# Designing a minibinder against a Mycolicibacterium mucogenicum DUF222 protein

The binder covered a largely hydrophobic surface near the C-terminal end of the target sequence, where helices and neighbouring loops presented aromatic and aliphatic side chains. The target was a DUF222 domain-containing protein from Mycolicibacterium mucogenicum, possibly just one domain of it. All structures and binding effects here were computed, not measured.

Target: MGLTDPAAVEEAYAAYEAAQARLATLDYSGLPIAALLGLLSRRETLRCTAEAVDHQILTAAQTQATAKEIGAKDWPEVLHVRHRISREEARRRVRDTDNLGPRSAITGEPLGPVWELVAAAVAEGAINAEHIAVITWFFGKLPLWAADPI

Starting binder: DDLFDLLEPFRKFMSDEGFEELVKFFKDKGFENIEDIESSGKSAKEIRKILEEIADAIIKQLIKSR

The 66-residue starting design, which met the target mainly through helices 1 and 4, served as the first lead. Below, residues numbered above 100 belong to the target, as does Thr45; all others are the binder's.

## Mutant 1: positions 6, 26, 47 and 48

The substitutions were Leu6 to His, Phe26 to Tyr, Ile47 to Met and Arg48 to Asn. Leu6 had touched Trp137, Phe138 and Lys141, Phe26 had grazed Phe138, Ile47 had met Trp145, and Arg48 had hydrogen-bonded to the Asp148 and Pro149 backbone.

The modelled interaction got weaker. His6 lost Trp137, while Asn48 bonded only to Asp148. A polar ring may have suited the aromatic patch poorly, but no single substitution could be blamed.

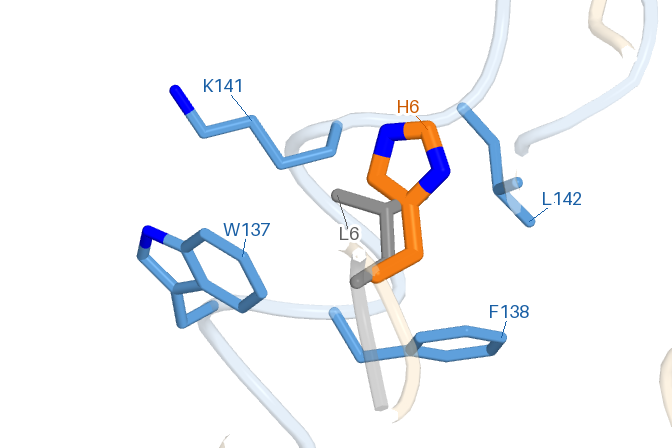
Leu6 to His beside Trp137, Phe138 and Lys141, with the old side chain gray, the new one orange and target residues blue. The close-ups each come from a single predicted structure, whose polar contacts are dashed; the text follows the consensus of the predictions, so the two can differ.

## Mutant 2: position 10

Phe10 to Tyr altered a helix 1 ring resting on Val134, Ile135 and Phe138.

This was predicted to destabilize the complex. Tyrosine kept all three neighbours, so the likely cost was placing a hydroxyl in nonpolar surroundings.

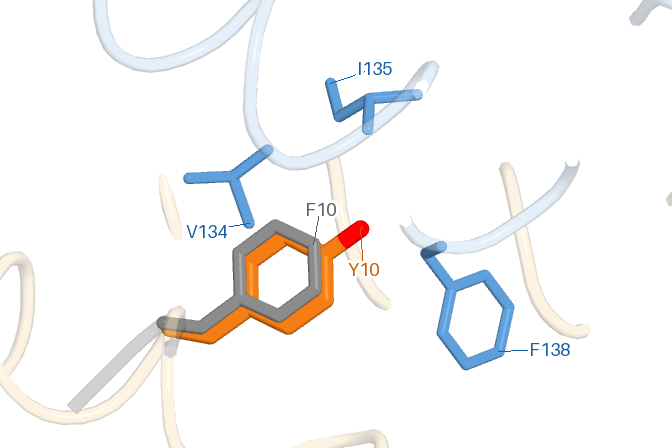
Phe10 to Tyr with Val134, Ile135 and Phe138.

## Mutant 3: position 51

Leu51 to Ile changed a helix 4 residue that lay against Ala146.

Predicted stability stayed about the same. Isoleucine kept Ala146 and added Phe139, but rearranging a side chain of the same size apparently offered little.

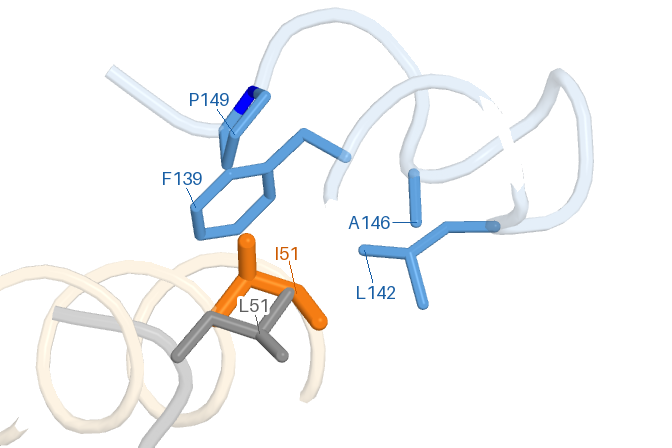
Leu51 to Ile near Phe139 and Ala146.

## Mutant 4: position 48

Arg48 to Trp replaced the residue that bonded to the Asp148 and Pro149 backbone and leaned on Ile150.

The modelled interaction was essentially unchanged. Tryptophan simply lay on Pro149, suggesting that those hydrogen bonds were dispensable or that the new packing compensated.

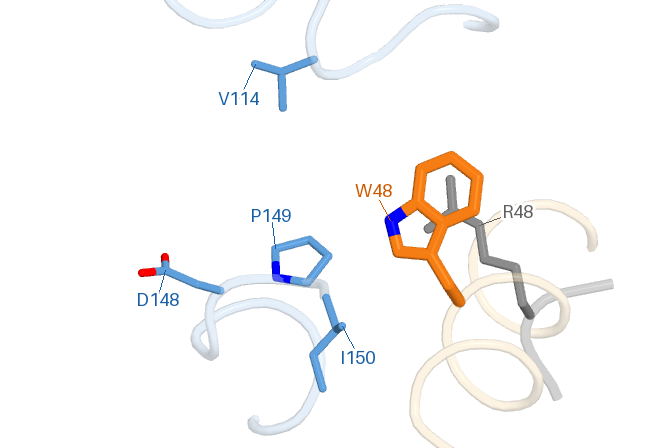
Arg48 to Trp beside Asp148, Pro149 and Ile150.

## Mutant 5: position 51

Leu51 to Tyr put an aromatic ring where leucine had contacted Ala146.

The substitution was predicted to stabilize the complex, and this mutant became the current lead. Tyr51 settled against Leu142 and Trp145. Its broad ring probably fitted this hydrophobic loop better than leucine or isoleucine had.

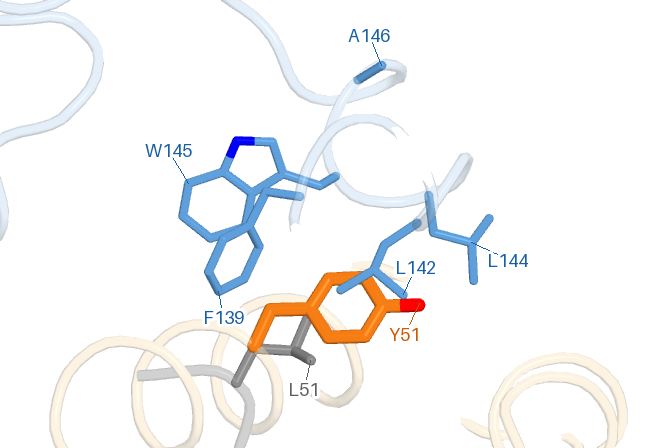
Leu51 to Tyr among Leu142, Trp145 and Ala146.

## Mutant 6: position 6

Leu6 to Ile swapped isomers at the helix 1 position facing Trp137, Phe138 and Lys141.

The modelled interaction got much weaker. All three contacts survived, so they did not explain the drop. Isoleucine branches closer to the backbone, which may have strained the helix or the fit.

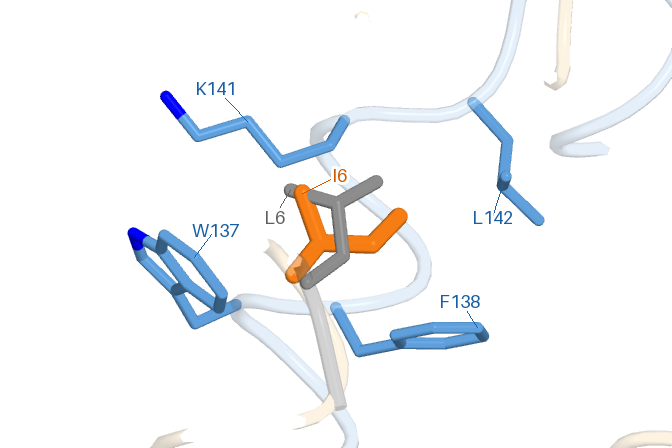
Leu6 to Ile against Trp137, Phe138 and Lys141.

## Mutant 7: position 58

Ile58 to Arg changed a helix 4 residue that had rested on Phe138.

Strong destabilization was predicted. Arginine found no lasting target contact, while Leu6 lost Trp137 and Ile54 lost Phe139. A charge in this hydrophobic cluster probably disturbed the packing around it.

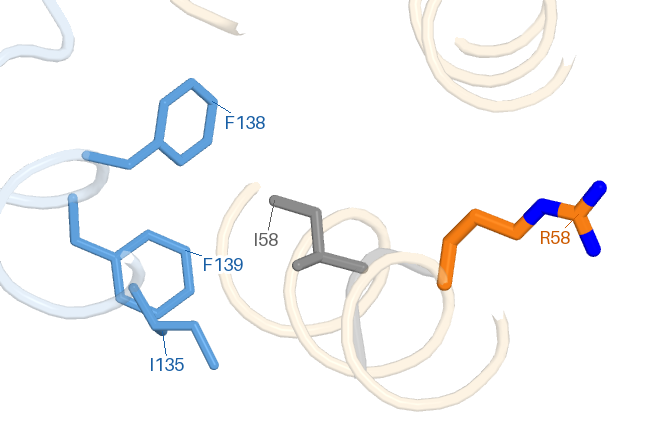
Ile58 to Arg near Ile135, Phe138 and Phe139.

## Mutant 8: positions 48, 51, 52 and 66

This mutant combined Arg48 to Asp, Tyr51 to Phe, Glu52 to Ile and Arg66 to Lys. In the current lead, Arg48 touched Asp148, Tyr51 met Leu142 and Trp145, and Glu52 brushed Leu117. Arg66 lay on Ala126 and hydrogen-bonded to Thr45 and the Gly125 backbone.

Computed stability hardly moved, and the lead was kept. Phe51 retained both loop contacts and added Phe139 and Ala146. Asp48 and Ile52 met Pro149, and Lys66 held only the Gly125 bond. The ring at 51 may have mattered more than its hydroxyl, although opposing effects could have cancelled.

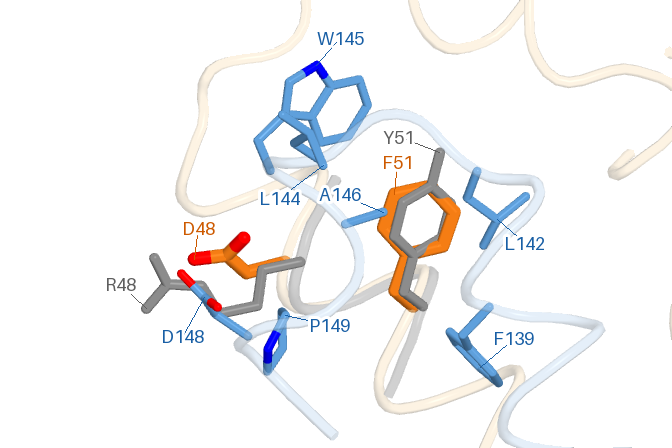
Tyr51 to Phe and Arg48 to Asp around Leu142, Trp145, Asp148 and Pro149.

## Mutant 9: position 52

Glu52 to Val removed a charge from a residue that only skimmed Leu117.

The modelled interaction held steady. Valine made equally faint contact, so this position seemed too peripheral to matter much.

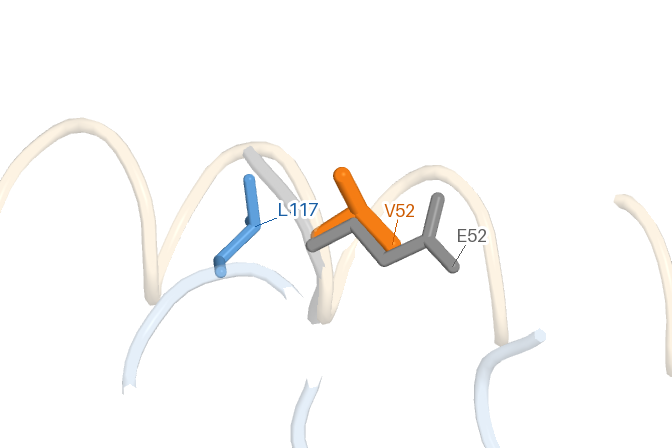
Glu52 to Val next to Leu117.

## Mutant 10: position 10

Phe10 to Trp enlarged the ring seated on Val134, Ile135 and Phe138.

The complex was predicted to be far less stable. Trp10 lost Phe138, as did Leu7, while Leu6 lost Trp137 and Ile54 lost Phe139. Together with the tyrosine result, this suggested a snug site with little tolerance for added bulk or polarity.

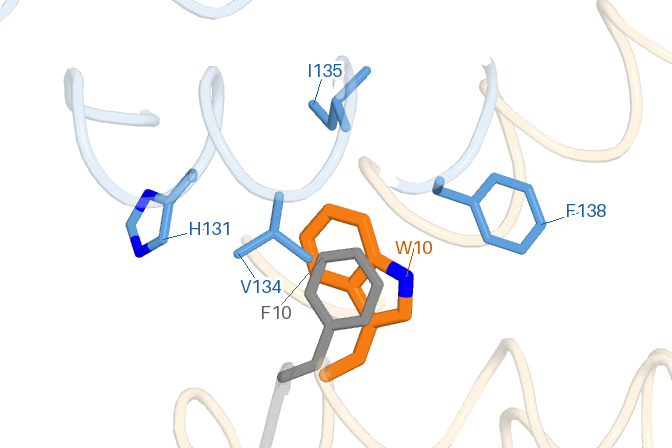
Phe10 to Trp with Val134, Ile135 and Phe138.

## Mutant 11: position 13

Phe13 to Tyr added a hydroxyl to the helix 1 ring lying against Glu130, His131 and Val134.

The modelled interaction got stronger, making this the current lead. Tyr13 preserved the packing and hydrogen-bonded to Glu130. Unlike at position 10, the hydroxyl had a polar partner, which plausibly explained the gain.

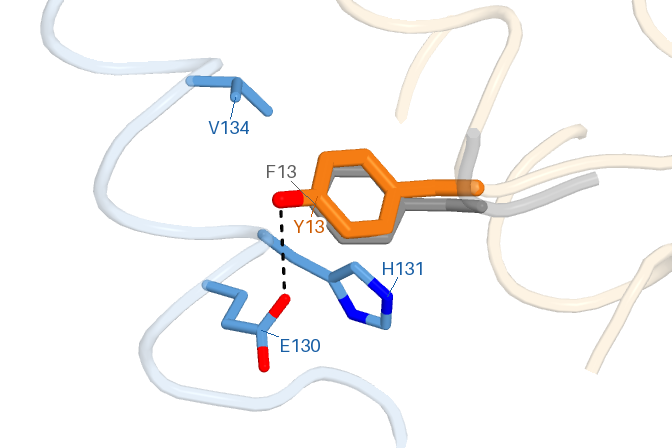
Phe13 to Tyr beside Glu130, His131 and Val134.

## Mutant 12: positions 3, 13, 56 and 66

The substitutions were Leu3 to Met, Tyr13 to Asp, Asp56 to Glu and Arg66 to Asn. Leu3 had grazed Phe138 and Leu142, Tyr13 had engaged Glu130, His131 and Val134, Asp56 had brushed Leu117, and Arg66 had rested on Ala126.

Together they were predicted to destabilize the complex sharply. Met3 gained firmer contact with Phe138 and Glu56 stayed marginal, but Asn66 loosened from Ala126 and Asp13 kept only His131. Losing the tyrosine's ring and hydrogen bond was a likely cause, though it was not tested alone.

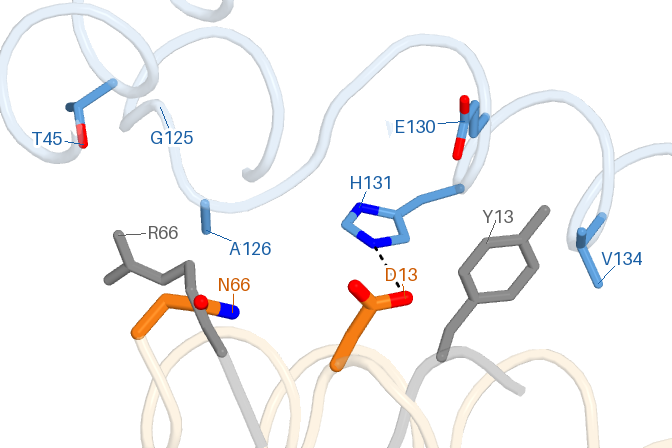
Arg66 to Asn near Ala126, and Tyr13 to Asp near Glu130, His131 and Val134.

## Mutant 13: positions 38, 41, 47 and 50

Glu38 to Lys, Gly41 to Ala, Ile47 to Arg and Ile50 to Leu came together. Glu38 had touched Leu144 and bonded to its backbone, and Ile47 had just reached that residue. Gly41 and Ile50 had no consistent target contacts.

The set was predicted to stabilize the complex and was carried forward as the current lead. Lys38 lay on Pro143 and Arg47 on Pro143 and Trp145, while Ala41 and Leu50 stayed off the target. Elsewhere, Ile34 gained Lys141, Ile37 gained Leu142 and Tyr51 gained Trp115, although a few contacts were lost. Long side chains may have wrapped the loop better, but the credit belonged to the group.

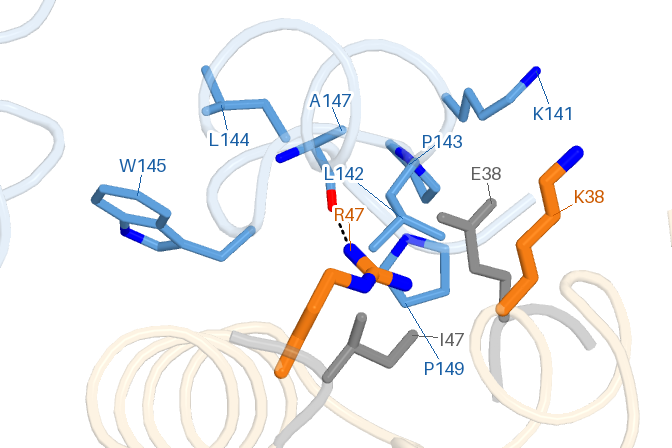
Glu38 to Lys and Ile47 to Arg around Pro143, Leu144 and Trp145, with the old binder overlaid on the new pose.

## Mutant 14: positions 13, 38, 55 and 63

This mutant carried Tyr13 to Asp, Lys38 to Glu, Ala55 to Leu and Ile63 to Leu. Tyr13 had been bonded to Glu130, and the other three had touched Pro143, Phe139 and Ala126, respectively.

The modelled interaction weakened greatly. Asp13 lost Val134 and sat close to the like-charged Glu130, making repulsion one plausible contributor. Glu38 regained Leu144 and Leu63 kept Ala126. Leu55 reached more widely, including Leu117, Val118 and Ile135, but may have crowded the interface, since Tyr51 lost Trp115 and its bond to the Pro143 backbone.

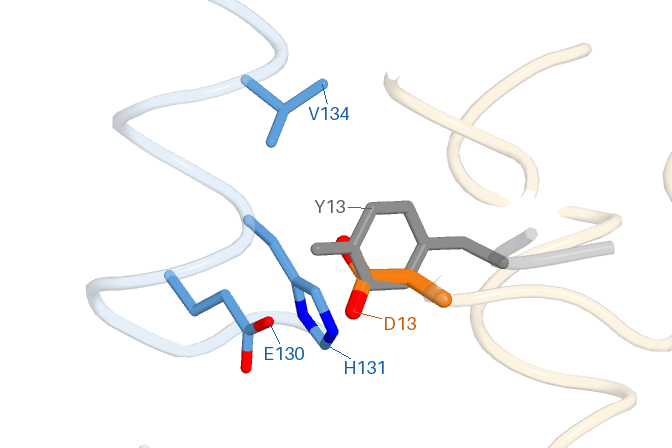
Tyr13 to Asp facing Glu130, His131 and Val134.

## Mutant 15: positions 10, 47, 51 and 59

The substitutions were Phe10 to Tyr, Arg47 to Met, Tyr51 to Val and Ile59 to Gly. Phe10 had covered Val134, Ile135 and Phe138, and Arg47 had met Pro143 and Trp145. Tyr51 had contacted Trp115, Phe139, Leu142, Pro143 and Trp145, while Ile59 had rested on Leu117, Val118 and Ala121.

A far less stable complex was predicted, with a pose too uncertain for contacts to be assigned. Shrinking two well-packed side chains probably compounded the penalty already seen for Tyr10.

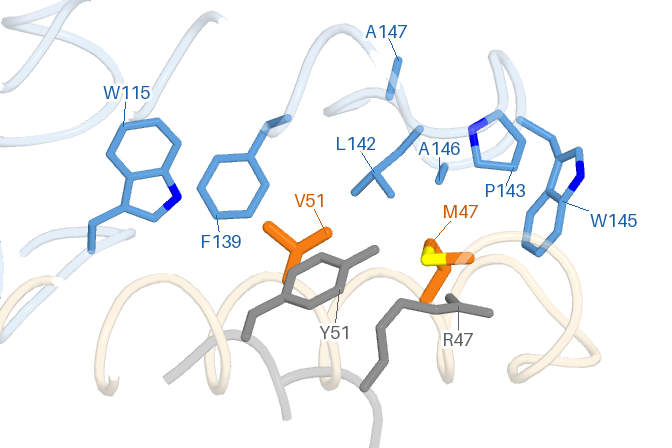
Tyr51 to Val and Arg47 to Met near Trp115, Phe139, Pro143 and Trp145.

## Mutant 16: position 44

Ala44 to Ile enlarged a helix 4 residue that lightly touched Trp145.

The modelled interaction got weaker. Ile44 merely grazed Asp148, while Tyr51 lost Leu142, Trp145 and its bond to the Pro143 backbone. The extra bulk may have shifted the target loop away from the tyrosine.

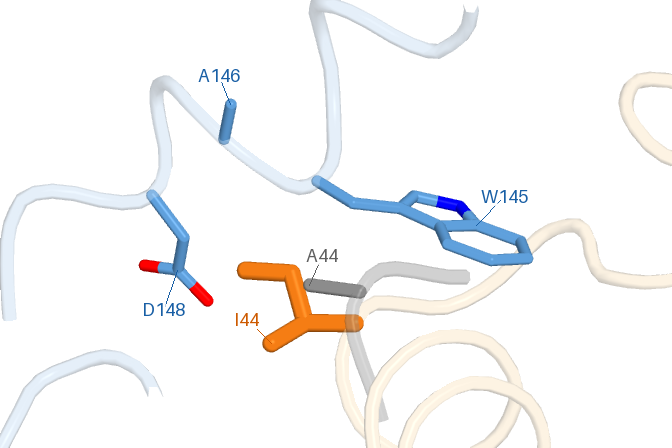
Ala44 to Ile near Trp145 and Asp148.

## What this target wants from a binder

Mutant 13 was the best design overall, with a confidently modelled interface and much stronger predicted binding than the start. It carried Tyr13, Lys38, Ala41, Arg47, Leu50 and Tyr51.

Final binder: DDLFDLLEPFRKYMSDEGFEELVKFFKDKGFENIEDIKSSAKSAKERRKLYEEIADAIIKQLIKSR

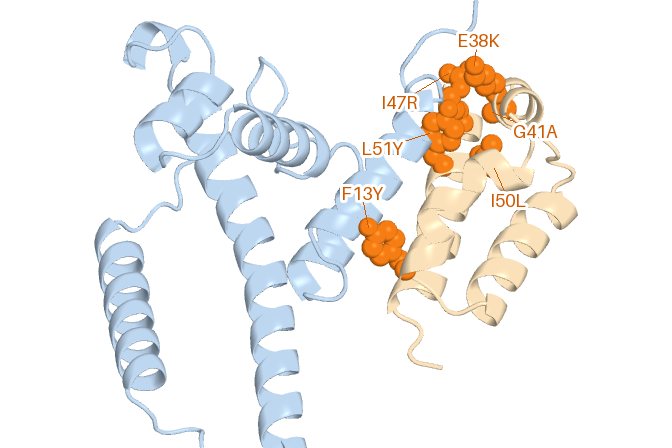
The final complex, with the target pale blue, the binder pale orange and side chains that differ from the start as orange spheres.

On helix 1, the predictions favored Leu6 against Phe138 and Lys141, Phe10 on Val134, Ile135 and Phe138, and Tyr13 reaching Glu130. On helix 4, they favored an aromatic ring at 51 against Leu142 and Trp145, hydrophobic Ile58 and a small residue at 44. Ile59 supplied packing on Leu117, Val118 and Ala121, though it was never varied alone. Lys38 and Arg47 beside Pro143 were supported only as part of a group, while positions 48 and 52 tolerated change.

The substitutions to avoid, by these predictions, were isoleucine at 6 or 44, tyrosine or tryptophan at 10, arginine at 58 and probably aspartate at 13.